Scientist: The target is a TNase-like domain-containing protein from Pseudomonadota, possibly just one domain of it.

Its sequence is: MWTSNVKQMYRQRLFFPLLLLLSLSTHATTLTGTVVSVADGDTITVLDAHHEQHKIRVAGIDAPEKAQPFGQRSKESLSAMVFGKEVDVHWHKQDRYQRIVGKVMVATSSCRASQCPKTLDAGLAQLSVGLAWWYEKYAKEQSPEDAGRYEFAAHEARAKRAGLWADGHPVPPWEWRKGER

The starting minibinder, 65 residues long, is: QQDAQDLYDRIEETKGEKEFETIIRVLEEPVDDGIDNPEEEKHVKEGIKLAKKLLIKARKENAAQ

The two are predicted to dock like this:
Amino acid sequence: MWTSNVKQMYRQRLFFPLLLLLSLSTHATTLTGTVVSVADGDTITVLDAHHEQHKIRVAGIDAPEKAQPFGQRSKESLSAMVFGKEVDVHWHKQDRYQRIVGKVMVATSSCRASQCPKTLDAGLAQLSVGLAWWYEKYAKEQSPEDAGRYEFAAHEARAKRAGLWADGHPVPPWEWRKGER
Amino acid sequence: QQDAQDLYDRIEETKGEKEFETIIRVLEEPVDDGIDNPEEEKHVKEGIKLAKKLLIKARKENAAQ
Repeated sequence: MWTSNVKQMYRQRLFFPLLLLLSLSTHATTLTGTVVSVADGDTITVLDAHHEQHKIRVAGIDAPEKAQPFGQRSKESLSAMVFGKEVDVHWHKQDRYQRIVGKVMVATSSCRASQCPKTLDAGLAQLSVGLAWWYEKYAKEQSPEDAGRYEFAAHEARAKRAGLWADGHPVPPWEWRKGER
Repeated sequence: QQDAQDLYDRIEETKGEKEFETIIRVLEEPVDDGIDNPEEEKHVKEGIKLAKKLLIKARKENAAQ
């Protein structure tokens, strides 16, 4: 008289692993489009295939402000990598200003194939040349793997005095913004 | 990289009048950051010029239908 209950328990056990796998597959979002504007060293505008524009903040970094030392260099560095190129933006959230917070991937300028893989991480490159800061509070925007890569790149750039690290007293943008108020 | 080839390729592949008008509007939007970038401005101006040329062509073709 209890054979139906055993079947129900058997089905429930099989169903749990399947539900768990489905929940793990739903979080990555990729936006693909052409970069039509670079506002500063960590902010771009992307025009998608449906001709909708999206404002992107590069995850995990903070670039020098417009009036801050290295602000122009940081913008020019990002523009040289991404302006007028197709990018992939990997993201899962927007900030309070409705900007997509994401990782920006672009083809390297050295690739000459008819289709070039997007292997250049623009945020990581900005850190590696000392033209942006890695900021611990922004590490939550990233996977643990990306946060570790970004932290290491920032440490290496500082150790070799790349870009802004050649300044004896560099001021991070989050402190600079306080001084402007 | 200082070339903007993907932008130009996209403009050349665009077919609709509305889509050209959107590209032009987006490129004409001022970037109010106060930092000059002559290379980017050069490409923006060239992109607008190309898109406007092709928009005129598309309008003529539609008017002939």

Where does it sit?

Colleague: Across target strands carrying T34, V36, L47 and H51, a loop bearing F83, and a helix with K75, E76 and S79. All structures and binding changes here are computed, not measured.

Scientist: We compare each variant with the working design, the best so far. What is the verdict on the binder substitution A4E: tighter, looser or the same?

Colleague: Looser, by prediction. The binder's loop residue A4 rests against target F83. Glutamate may be a poor neighbor for that ring, but the variant cannot be placed reliably.

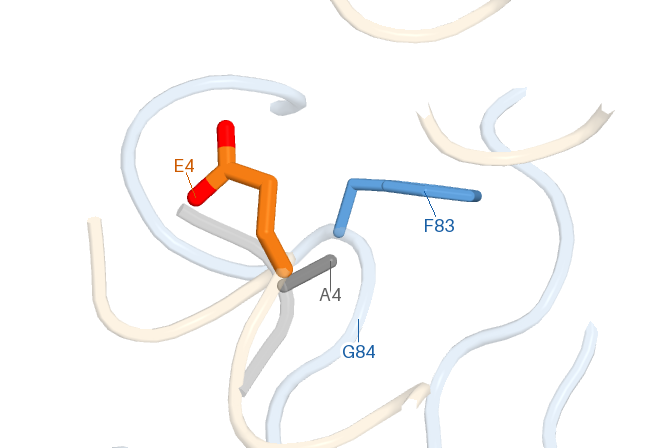
A4E overlaid on the earlier pose near target F83 and G84, with the old side chain gray, the new one orange and target residues blue. The close-ups each come from a single predicted structure, whose polar contacts are dashed; some don't hold up in repeat predictions, and the text doesn't count them.

Scientist: Would Q5L be expected to raise or lower binding?

Colleague: Lower it, most likely. Q5, in the binder's first helix, only grazes target G84. With leucine the binding position is uncertain, and so slight a contact doesn't explain why.

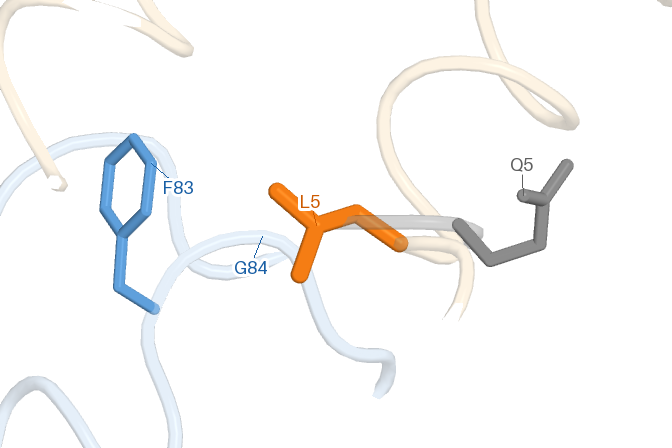
Q5L with target F83 and G84.

Scientist: How does A4W fare?

Colleague: Worse in the prediction, with no dependable placement. Both replacements for alanine are larger, so space beside target F83 may be limited.

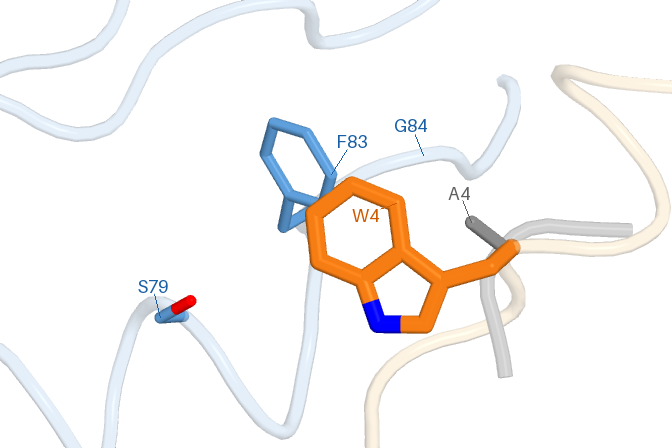
A4W overlaid on the earlier pose, with target S79, F83 and G84.

Scientist: How does L7F change binding?

Colleague: It is predicted to erode it. L7, in the first helix, nestles against target T34, F83 and G84, and its backbone hydrogen-bonds to that of G84. The variant has no clear docking position; perhaps a rigid ring fits poorly where leucine sits.

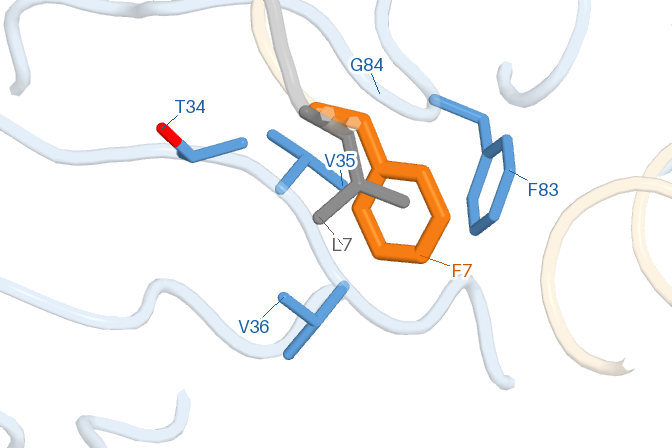
L7F with target T34, V36, F83 and G84.

Scientist: Is E19I likely to strengthen binding?

Colleague: No, it is expected to weaken it. E19, in the second helix, lies against target H51, which may prefer a polar neighbor. Isoleucine's contacts are too uncertain to read. The starting sequence remains the working design.

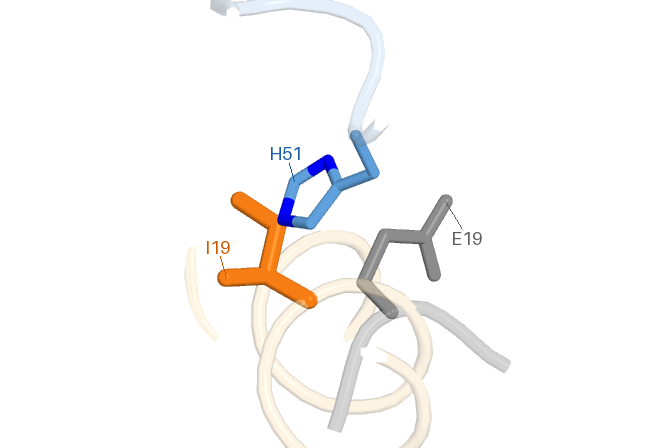
E19I overlaid on the earlier pose, with target H51.

Scientist: Your verdict on N37I?

Colleague: Tighter, as modelled, and it is carried forward. This binder loop residue trades a hydrogen bond to target S79 for packing against K75 and E76. Both are charged, but their carbon stems plausibly suit isoleucine. The gain comes despite binder A4 losing its packing against target F83, and binder I35 against target K66 and K75.

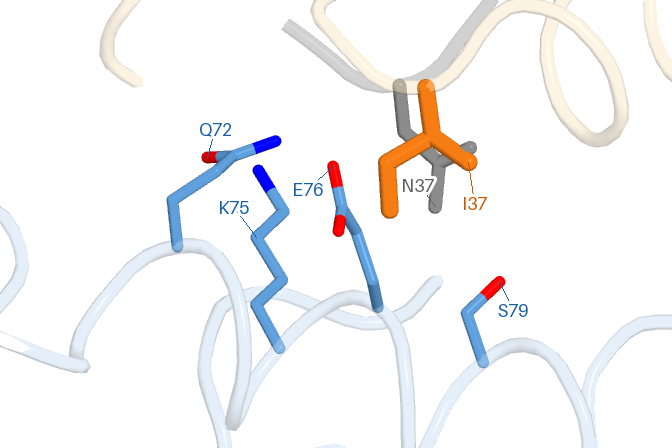
N37I with target K75, E76 and S79.

Scientist: On that background, should R10F raise or lower binding?

Colleague: Lower it sharply, the prediction says. R10, in the first helix, leans on target L47 and hydrogen-bonds to T34 and the backbone of L47 and D48. Phenylalanine's side chain cannot make those bonds, and this variant has no trustworthy placement.

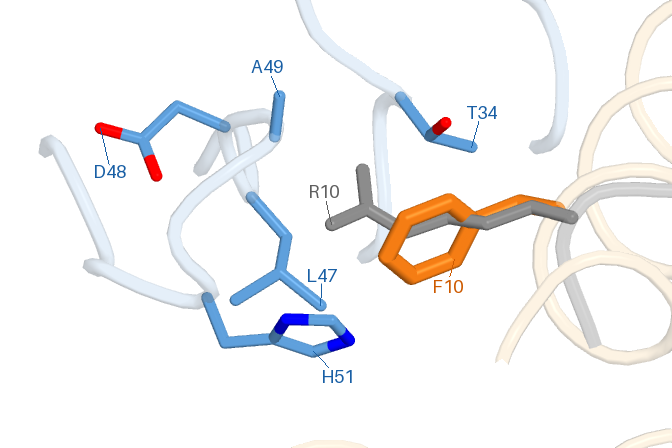
R10F overlaid on the earlier pose, with target T34, L47, D48 and H51.

Scientist: How does L7F fare with I37 present?

Colleague: Far worse, as computed. Leucine still meets target T34 and G84 and keeps its backbone bond, while phenylalanine again leaves the docking unresolved. That reinforces the idea of a shape preference here.

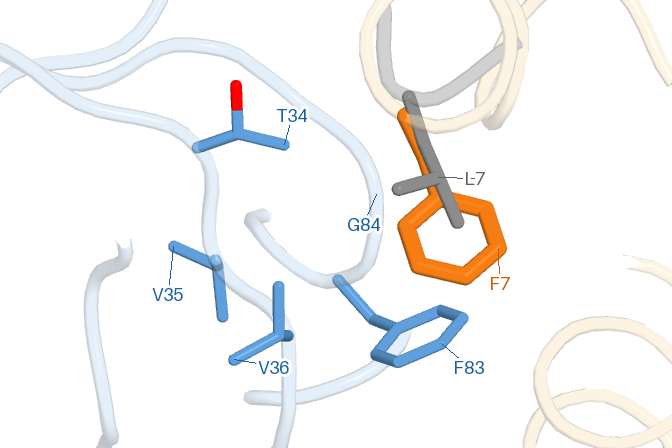
L7F beside target T34, V36, F83 and G84.

Scientist: What does Q2I do to binding?

Colleague: It boosts predicted binding and joins the working design. Q2, in the binder's opening loop, only brushes target K85, whereas isoleucine settles against target F83, probably covering exposed hydrophobic surface. Elsewhere, binder T22 gains contact with target H51, and binder E29 a hydrogen bond to target Q53.

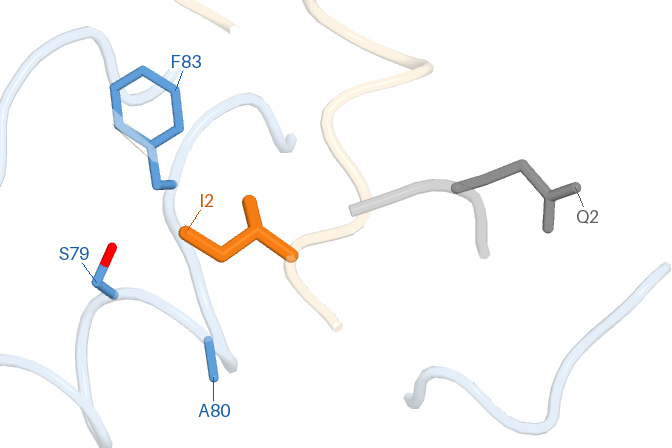
Q2I with target S79, A80 and F83, the old binder overlaid on the new pose.

Scientist: With I2 in place, is R10F likely to strengthen binding?

Colleague: Yes, by a large predicted margin, so it is kept. Arginine's hydrogen bonds go, but the ring lies against target L47, D48 and H51. Binder T14 now touches and hydrogen-bonds to H51, while binder T22 loses its contact there. Only Q2I separates this from the earlier R10F variant, so I infer that I2 steadies the binder enough for ring packing to replace the polar anchoring.

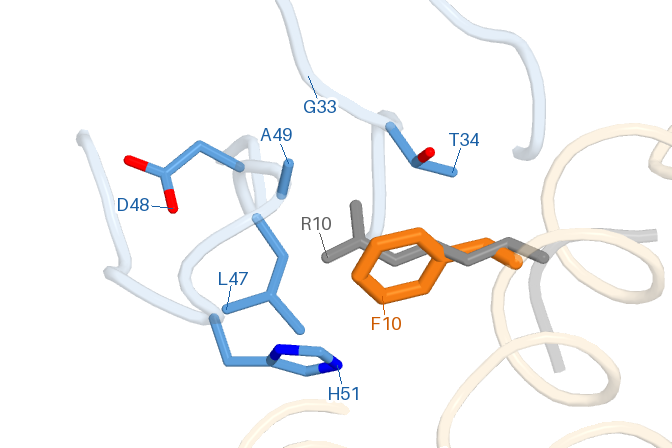
R10F with target T34, L47, D48 and H51.

Scientist: Tighter, looser or the same for E29Q?

Colleague: Much looser, by prediction. E29, in the second helix, hydrogen-bonds to target Q53, while glutamine finds no lasting partner. Binder D3 and L7 also lose contact with target K85 and F83 respectively, and binder D32 loses its salt bridge to target K66. Such scattered losses suggest that the whole binder shifts.

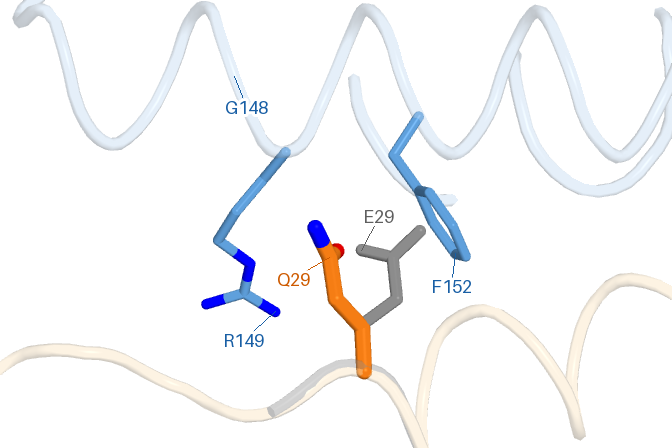
E29Q with target G148, R149 and F152, the old binder overlaid on the new pose.

Scientist: Would you expect R25I to raise or lower binding?

Colleague: I would expect a steep drop. R25, also in the second helix, merely skims target Q53, yet with isoleucine the binder's position becomes doubtful. The contacts don't account for so large an effect.

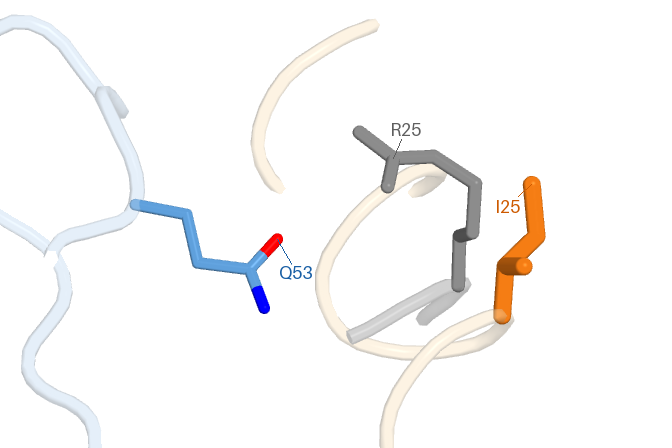
R25I overlaid on the earlier pose, with target Q53.

Scientist: How does I37M fare against the working design?

Colleague: About equally in the prediction, so I37 stays. Methionine covers the same target residues, K75 and E76, suggesting that either hydrophobic side chain serves. Binder I35 gains packing against target K75, and binder H43 against target F83, without clear benefit.

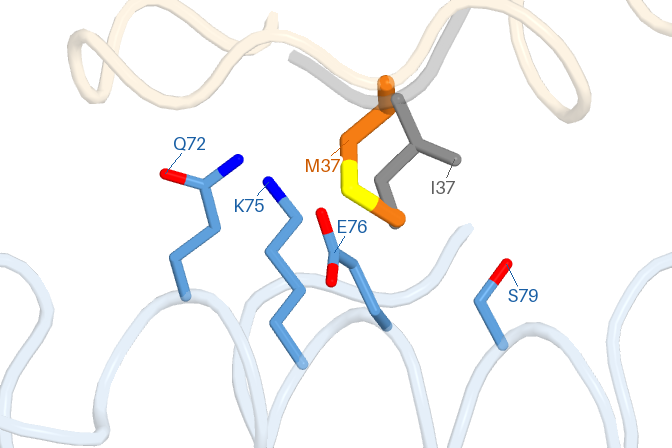
I37M with target Q72, K75, E76 and S79.

Scientist: How does F10K change binding?

Colleague: It erodes modelled binding, so F10 stays. Lysine still touches target L47 and hydrogen-bonds to the D48 backbone, but gives up H51. Binder T14's packing against H51 and binder E29's bond to target Q53 also disappear. In this background, a broad ring seems worth more than a flexible hydrogen-bond donor.

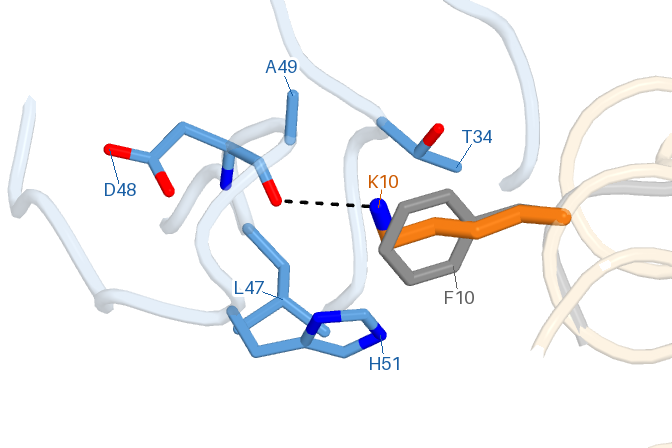
F10K with target L47, D48 and H51.

Scientist: Is D32R likely to strengthen binding?

Colleague: Yes, that is the prediction, and it is carried forward. D32, in the second helix, forms a salt bridge with target K66, whereas arginine holds no persistent contact. Binder D36 gains a salt bridge to target K75, while binder D3 and I35 lose contact with target K85 and Q72 respectively. The benefit may come indirectly from the loop resettling, though the contacts leave that open.

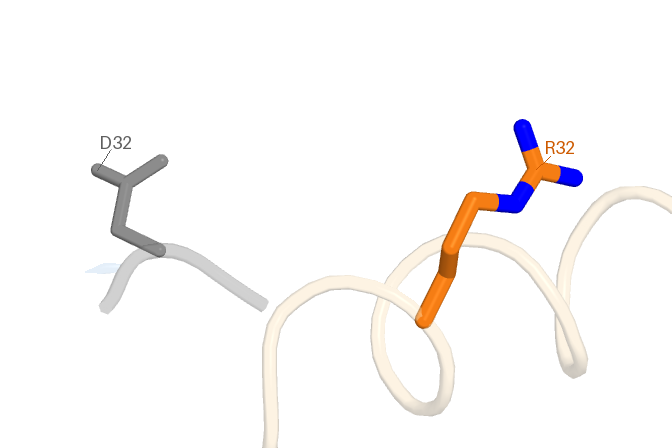
D32R, with the old binder overlaid on the new pose and no target residue near enough to draw.

Scientist: Which design comes out best overall?

Colleague: Q2I+R10F+D32R+N37I, which ranks far above the start in predicted binding and has a confidently modelled interface.

Its sequence is: QIDAQDLYDFIEETKGEKEFETIIRVLEEPVRDGIDIPEEEKHVKEGIKLAKKLLIKARKENAAQ

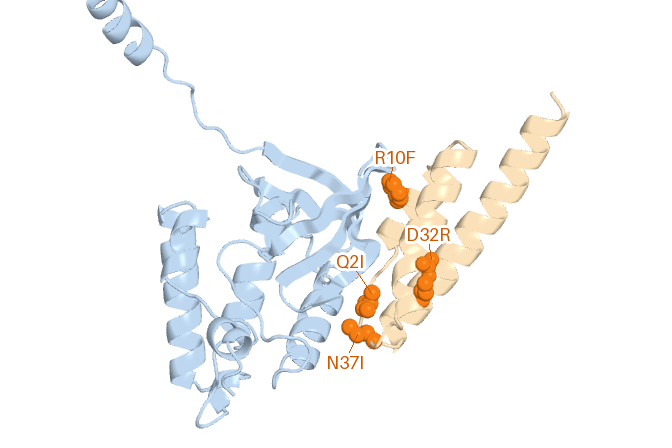
The final complex, with the target pale blue, the binder pale orange and side chains that differ from the start as orange spheres.

Scientist: So what does this target want from a binder?

Colleague: The predictions favor hydrophobic cover across the site. That means binder I2, L7 and V44 around target F83, isoleucine or methionine at binder position 37 against target K75 and E76, and phenylalanine at binder position 10 against target L47 and H51, provided I2 is present. Binder V26 and L27 cover target V36, though no variant probes them.

Polar links accompany that packing: binder T14 to target H51, binder D36 to target K75, and binder E40 to target S79. Arginine is favored over aspartate at binder position 32 despite lacking a steady partner.

On the binder, the predictions argue against larger residues at position 4, phenylalanine at 7 and lysine in place of F10. They also favor keeping Q5, E19, R25 and E29, even though E29's bond is not among the final design's main contacts. Added hydrophobic bulk appears to pay only where it fits a target surface and the rest of the binder holds it there.